Researcher: The target is a ribosomal protein eL8/eL30/eS12/Gadd45 domain-containing protein from Thermotogota.

Target sequence: MNEKKILSYLGFARKANRIVFGKEMIRSYLRENRRKKVLIVASDTSDSIKLDWRKRCQSHGAFYVELEHTNKLNLARAVGLNNISAIGITDEGLAAEIIKLVRPGGEDNAKDQSV

Starting minibinder: NEPDLDDAGDLRLFFFIFRVFSGQERREAEIDDLLDRFLEALESGDQEELKRIRRETRGYEAKMRAE

Here is the predicted structure of the unmutated complex.
Amino acid sequence: MNEKKILSYLGFARKANRIVFGKEMIRSYLRENRRKKVLIVASDTSDSIKLDWRKRCQSHGAFYVELEHTNKLNLARAVGLNNISAIGITDEGLAAEIIKLVRPGGEDNAKDQSV
Amino acid sequence: NEPDLDDAGDLRLFFFIFRVFSGQERREAEIDDLLDRFLEALESGDQEELKRIRRETRGYEAKMRAE
């Protein structure tokens, strides 16, 4: 996974006001009827919070991306914010491109693997 | 000779690429090439490459409209 490229895309999304962050805003974003939803989660987010976000993403047909080498500090710096552990993307084209970066040759969501 | 892109121009070009290639699944290699070159050109300050990327993106847009 090319995390440097993901962070660069997040920086542009922030400048264009095309991100959501914060617990309640992300929960609302996940419930919306969007063609492409992606949630990007920092590596040092607690396991219980990661599990909650993964389950919510599965429930709402959103892609869950867990960064391996980018902690909360570096994620916040990439978007010029403080104290963030997760970011959703509201630009459909950008969300789709990020999903392709994590799932090479991927297409639709993995519905047959749902619980 | 086109003028150099400023910070707002860089942002506009970035999202212009996404707008042109929206819904174009068979052109994944082309958008990936443009985006990789865009990020590298920004990092190195290569304004001539940014201008080439913009012209190529406009070329793709024109080609798609003719189809």
């Amino acid at each position: 996974m090319n995390e440097k490229k993901i962070l660069s895309y997040l920086g542009f999304a922030r400048k264009a006001n095309r991100i959501v962050f914060g617990k309640e805003m992300i929960r609302s974003y996940l419930r919306e009827n969007r063609r492409k939803k992606v949630l990007i989660v920092a590596s040092d987010t607690s396991d219980s919070i990661k599990l909650d976000w993964r389950k919510r993403c599965q429930s709402h047909g959103a892609f869950y991306v867990e960064l391996e080498h980018t902690n909360k500090l570096n994620l916040a710096r990439a978007v010029g914010l403080n104290n963030i552990s997760a970011i959703g993307i509201t630009d459909e084209g950008l969300a789709a491109e990020i999903i392709k970066l994590v799932r090479p040759g991927g297409e639709d969501n993995a519905k047959d693997q749902s619980v | 000779n086109e003028p150099d892109l400023d910070d707002a121009g860089d942002l506009r070009l970035f999202f212009f690429i996404f707008r042109v290639f929206s819904g174009q699944e068979r052109r994944e290699a082309e958008i990936d090439d443009l985006l990789d070159r865009f990020l590298e050109a920004l990092e190195s300050g290569d304004q001539e490459e940014l201008k080439r990327i913009r012209r190529e993106t406009r070329g793709y847009e024109a080609k798609m409209r003719a189809e």

Modeller: All structures and outcomes here are computed predictions rather than experimental measurements.

Researcher: The first trial is D10G, in the binder's first helix. What happens?

Modeller: It is predicted to weaken binding, so the starting sequence remains the working design. D10 only grazes target F12, yet with glycine the binder has no reliable placement on the target. So faint a contact explains little. Glycine's flexibility may instead destabilize the helix.

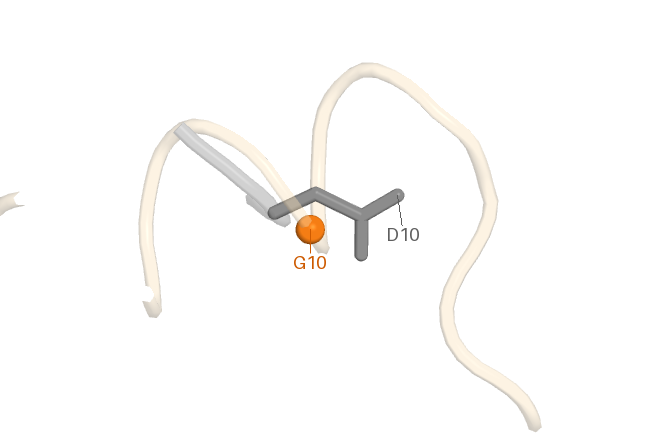
D10G, with the old side chain in gray and the new residue in orange; target residues, blue in close-ups, are too distant to be drawn here. Each close-up shows one of several predicted models, with close polar atoms joined by dashes; the discussion ignores those that don't recur across predictions.

Researcher: What about F38L, in the second helix?

Modeller: Predicted binding is far weaker, and F38 stays. Its ring rests against target F12, while the leucine variant cannot be positioned with confidence. Leucine is also hydrophobic, so the reach or flat face of phenylalanine probably matters here.

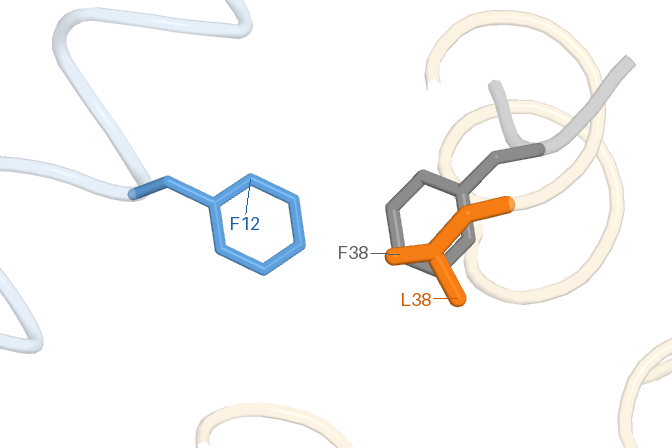
F38L beside target F12.

Researcher: How does L39K, at the next position, fare?

Modeller: It is predicted to impair binding severely and is dropped. L39 lies against target K5, S8 and Y9, and with lysine the binding arrangement becomes uncertain. A likely reason is that a positive charge now sits beside target K5, in a spot suited to nonpolar packing.

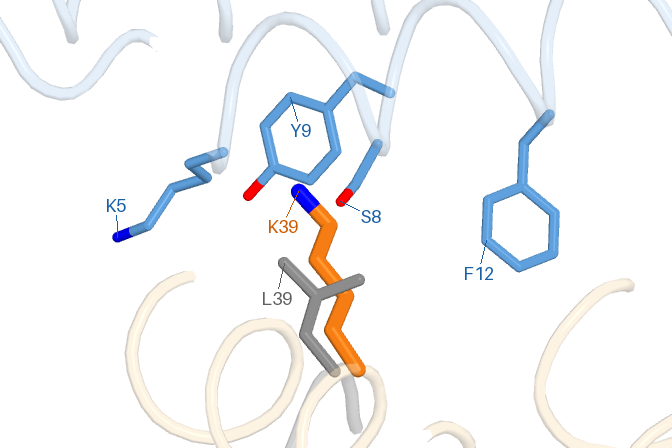
L39K laid onto the earlier design's pose, with target K5, S8, Y9 and F12.

Researcher: And D36E, also in the second helix?

Modeller: Predicted binding is about the same, so the working design keeps D36. Aspartate forms a salt bridge with target K5, whereas the longer glutamate only brushes that lysine. Either the bridge contributes little, or a negative charge nearby is enough.

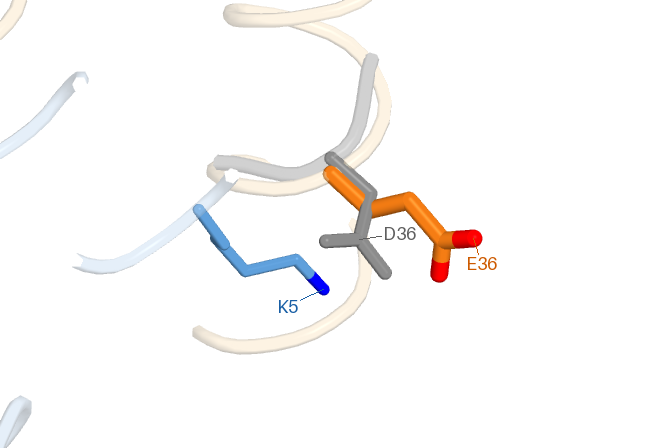
D36E next to target K5.

Researcher: What does L11T do in the first helix?

Modeller: It is predicted to boost binding greatly and enters the working design. Leucine contacts target F12 and K15. Threonine keeps only F12, while binder F15 gains a contact with target A13. The shorter side chain may let the helix settle more comfortably against the target.

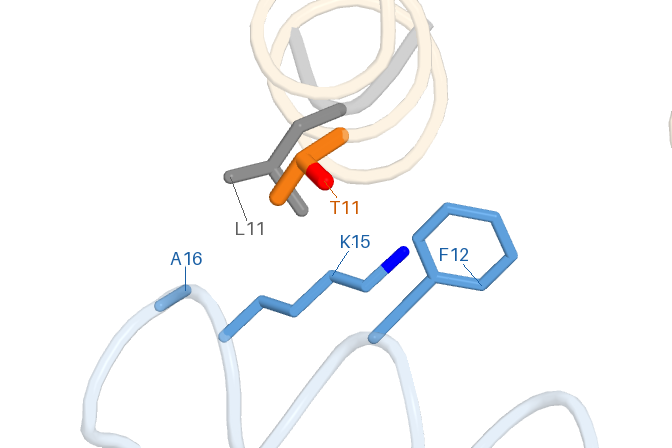
L11T with target F12, K15 and A16.

Researcher: With T11 in place, what comes of L42V in the second helix?

Modeller: This variant is expected to be a stronger binder, making L11T/L42V the working design. Valine sits against target F12, as leucine does. Elsewhere, binder T11 shifts from target F12 to A16, and binder E43 loses its salt bridge to target K4. These contacts don't clearly explain the gain, though a compact side chain may fit better beside F12.

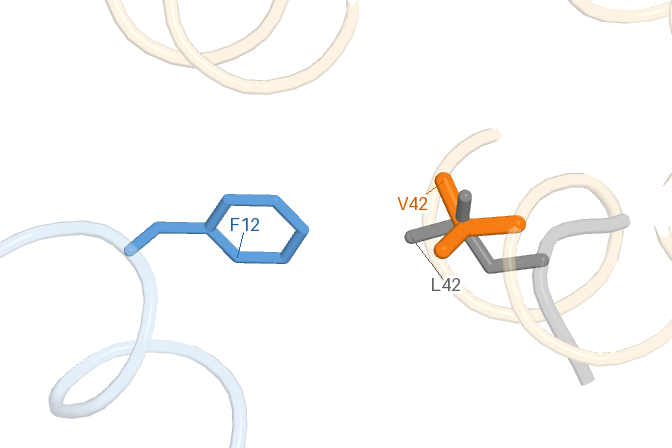
L42V alongside target F12.

Researcher: How about I31Y, earlier in that helix?

Modeller: The mutation is predicted to diminish binding sharply, so I31 is retained. Isoleucine just reaches target K100, and tyrosine finds no consistent partner on the target. Binder E43 regains its bridge to target K4, but binder F18 loses contact with target G93. These distant changes suggest that the bulky ring alters how the helices sit.

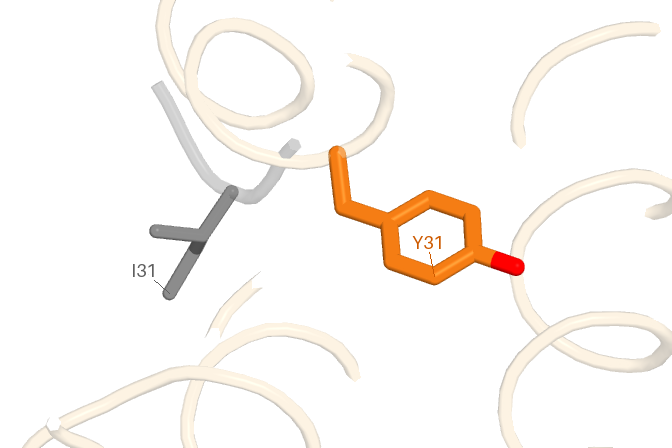
I31Y, with the old binder laid onto the new pose and no target residue near enough to draw.

Researcher: Back in the first helix, what is the effect of T11V?

Modeller: Predicted binding is essentially unchanged, and T11 stays. Threonine contacts target A16, while valine also reaches F12 and K15. Binder D7, meanwhile, loses its packing and salt bridge with target K15. Valine has nearly threonine's shape, with a methyl replacing the hydroxyl, so the hydroxyl appears dispensable.

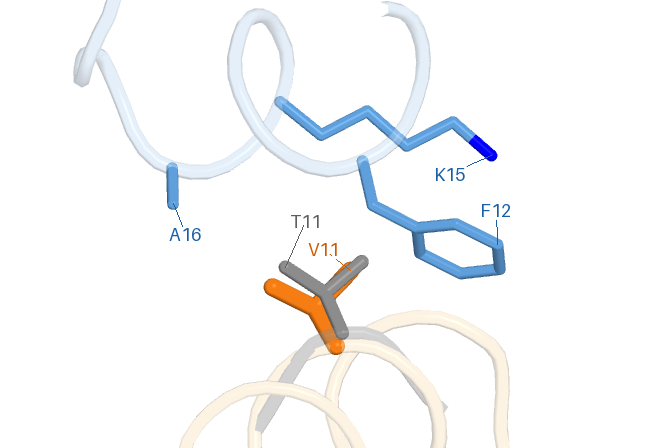
T11V among target F12, K15 and A16.

Researcher: F14Y adds a hydroxyl to a ring in the same helix. What follows?

Modeller: That variant is expected to be a much weaker binder and is set aside. F14 nestles against target Y9, F12 and L94, but the tyrosine version has no dependable bound structure. The hydroxyl may crowd this hydrophobic patch or become buried without a good hydrogen-bond partner.

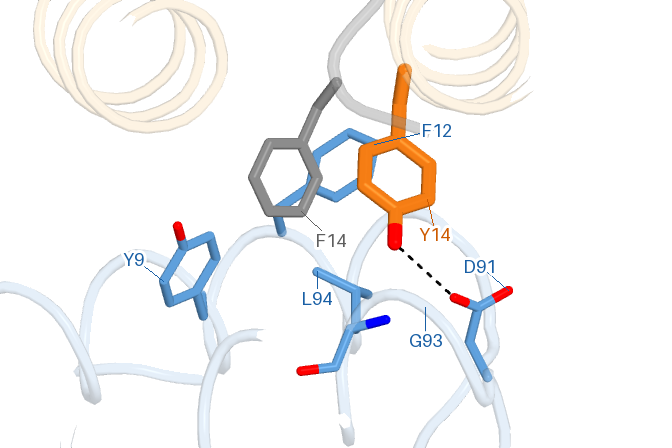
F14Y with target Y9, F12, D91, G93 and L94.

Researcher: What is the result for E28H, in the second helix?

Modeller: It is predicted to impair binding, so E28 remains. Glutamate only skims target K100. Histidine packs against that lysine and hydrogen-bonds to it, and binder L35 gains a contact with target Y9. The added contacts don't account for the outcome. Losing a negative charge near K100 may cost more than they provide.

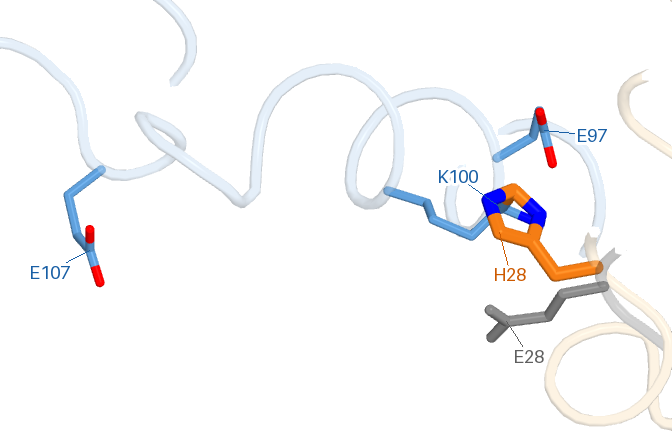
E28H with target E97, K100 and E107.

Researcher: And T11I, in the first helix?

Modeller: Predicted binding is weaker, and threonine is kept. Isoleucine adds target F12 and K15 to threonine's contact with A16, while binder D7 loses its packing and bridge with K15. Valine makes the same exchange without a penalty, so size is the likelier cause. That also fits leucine, which is as large as isoleucine and likewise trails threonine.

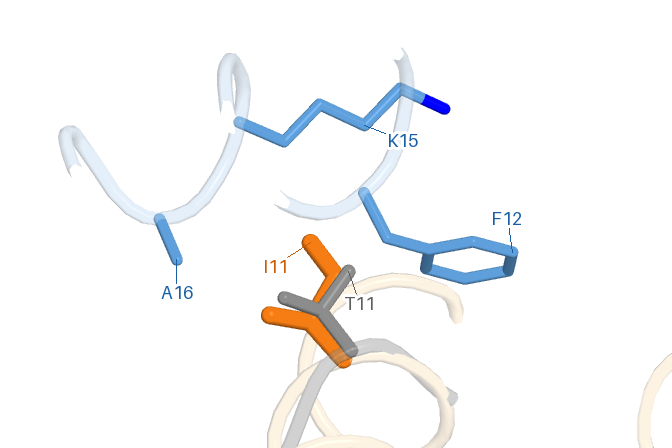
T11I near target F12, K15 and A16.

Researcher: Further along that helix, how does F18P turn out?

Modeller: It is predicted to weaken binding drastically and is not carried forward. F18 covers target G93, L94 and E97, whereas the proline variant's position on the target is unresolved. Proline lacks the backbone amide hydrogen that a helix uses for hydrogen bonding, so it may distort this part of the binding face.

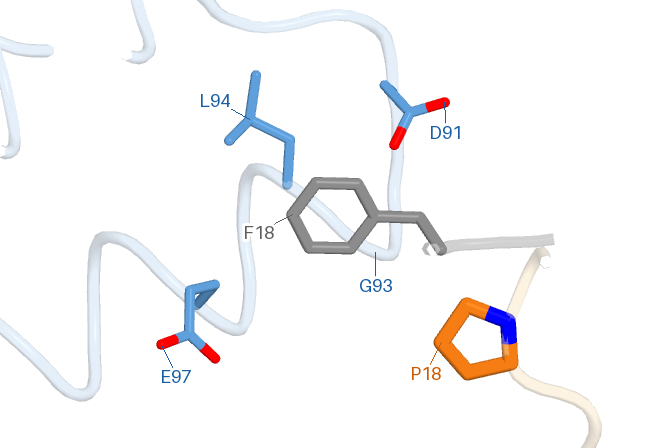
F18P laid onto the earlier design's pose, with target D91, G93, L94 and E97.

Researcher: What happens with F15S, one turn back?

Modeller: Predicted binding is much weaker, so F15 stays. In the working design, its ring spans target F12, A13, A16, R18, D91 and L94. With serine, no trustworthy complex emerges. A small polar side chain presumably leaves that broad pocket unfilled and gives up the benefit of burying nonpolar surface.

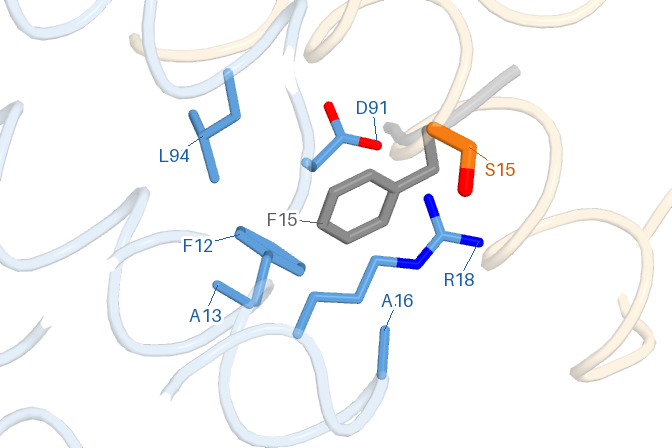
F15S laid onto the earlier design's pose, with target F12, A13, A16, R18, D91 and L94.

Researcher: In the second helix, how does L35T compare?

Modeller: It is predicted to diminish binding, leaving the working design as it is. Leucine leans on target E97. Threonine instead hydrogen-bonds to target K5 and Y9, and binder D32 loses its salt bridge with target K100. Hydrogen bonds at an interface replace bonds to water, so they may not repay the lost packing and charge pairing.

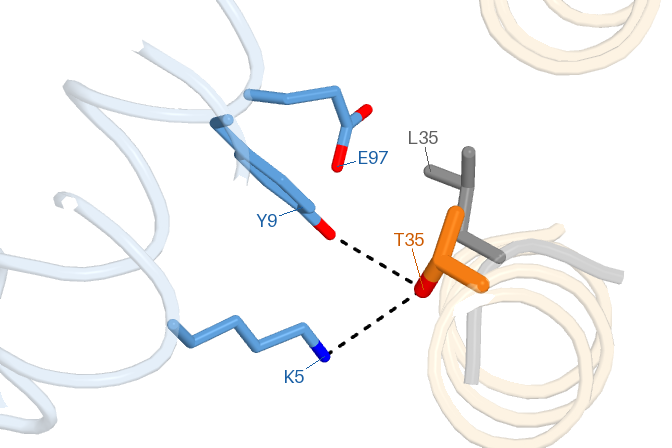
L35T with target K5, Y9 and E97.

Researcher: What does F38R do in that helix?

Modeller: The variant is expected to be a far weaker binder and is discarded. Phenylalanine's contact with target F12 gives way to an uncertain binding mode. Arginine is long, but also charged and flexible. Together with F38L, this suggests that the position favors an aromatic ring.

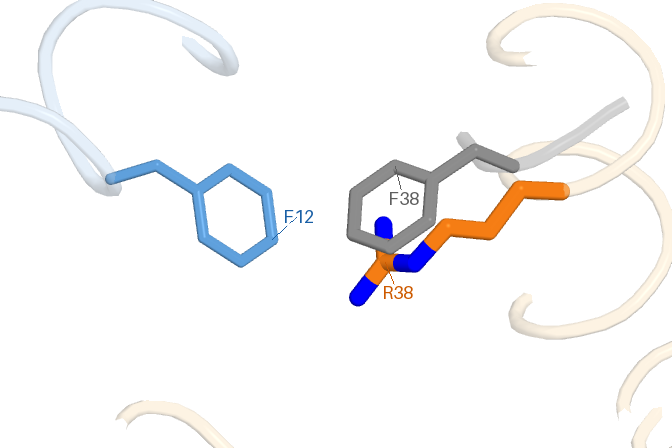
F38R laid onto the earlier design's pose, beside target F12.

Researcher: How about D7E, near the start of the first helix?

Modeller: Predicted binding hardly changes, and D7 is retained. Aspartate both packs against target K15 and forms a salt bridge with it, while glutamate keeps just the bridge. The position seems to tolerate either length of acidic side chain.

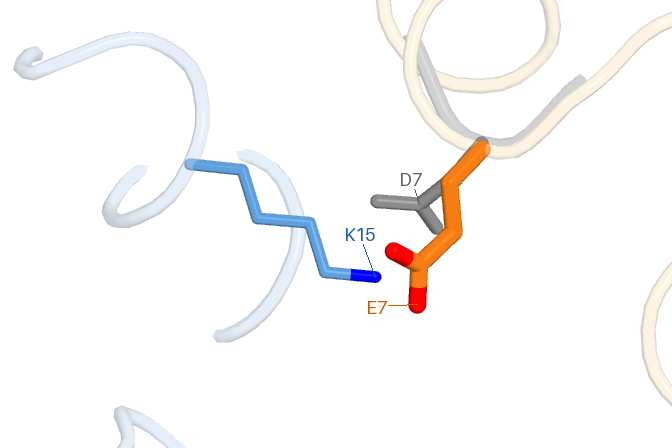
D7E next to target K15.

Researcher: And L35Y, in the second helix?

Modeller: This mutation is predicted to impair binding heavily, so leucine stays. Its contact with target E97 is replaced by a glancing one between tyrosine and target Y9. Binder F18 also loses target G93, and binder D32 loses its bridge to target K100. With threonine disfavored too, the site appears to suit a medium-sized nonpolar residue.

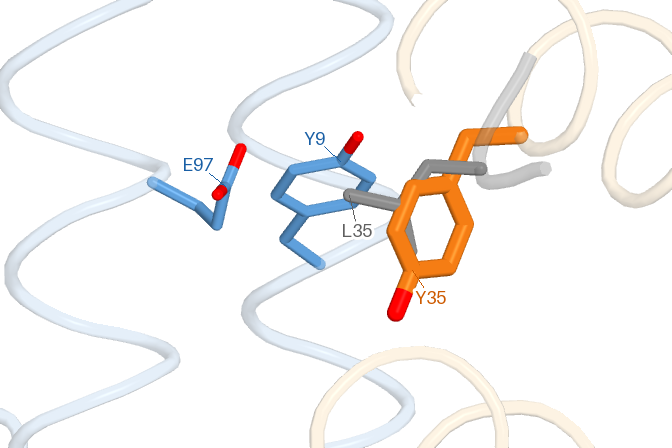
L35Y with target Y9 and E97.

Researcher: What is the outcome of F18L, in the first helix?

Modeller: It is predicted to strengthen binding and joins the working design. Where phenylalanine contacts target G93, L94 and E97, leucine keeps only L94, and binder F15 loses its own contact with L94. The contacts alone don't explain the gain. Leucine may fit this surface with less strain while, unlike proline, supporting the helix.

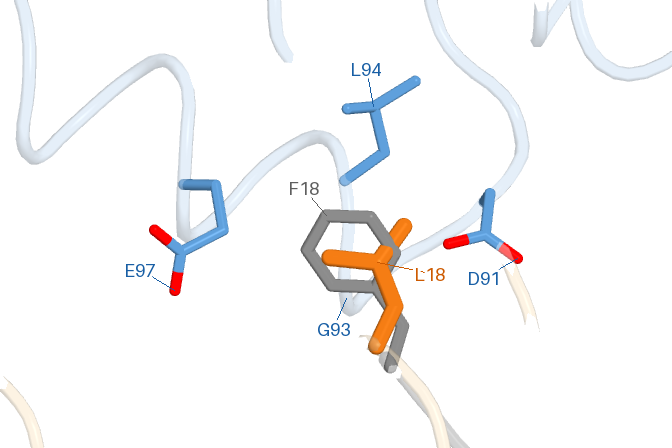
F18L with target D91, G93, L94 and E97.

Researcher: Which design ranks best overall?

Modeller: L11T/F18L/L42V, which is expected to be a far stronger binder than the starting design and has a confidently predicted interface.

Its sequence: NEPDLDDAGDTRLFFFILRVFSGQERREAEIDDLLDRFLEAVESGDQEELKRIRRETRGYEAKMRAE

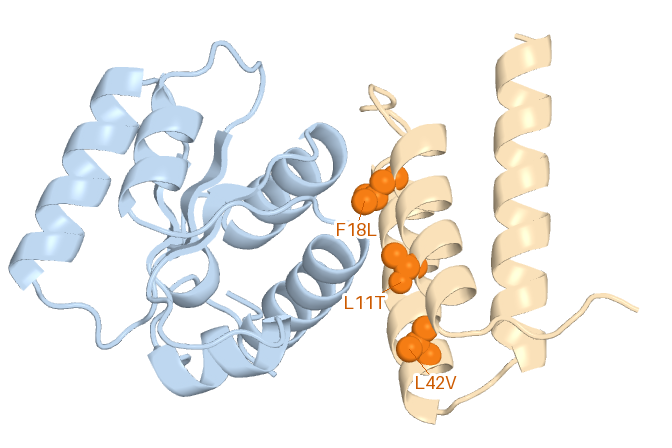
The whole final complex, with the target in pale blue, the binder in pale orange and the side chains that differ from the start as orange spheres.

Researcher: What does this target want from a binder?

Modeller: The predictions favor a hydrophobic face, spread over two helices, that covers target Y9, F12 and L94. Binder positions 14, 15 and 38 all meet target F12, and phenylalanine is preferred to every replacement tried there. Leucine is favored at binder position 39, against target K5, S8 and Y9, and at 35, against target E97.

Around that core, smaller side chains do better: threonine or valine at binder position 11, leucine over phenylalanine at 18, and valine over leucine at 42. At the rim, binder D7, E28, D32 and D36 face target lysines. Either acidic residue serves at 7 and 36, and some salt bridges can go without weakening predicted binding.

The predictions argue against glycine at binder position 10 and proline at 18, polar or charged replacements in the core, tyrosine at 14, 31 or 35, and histidine in place of E28. Overall, they favor side chains whose size and chemistry fit the site over those that simply touch more of the target.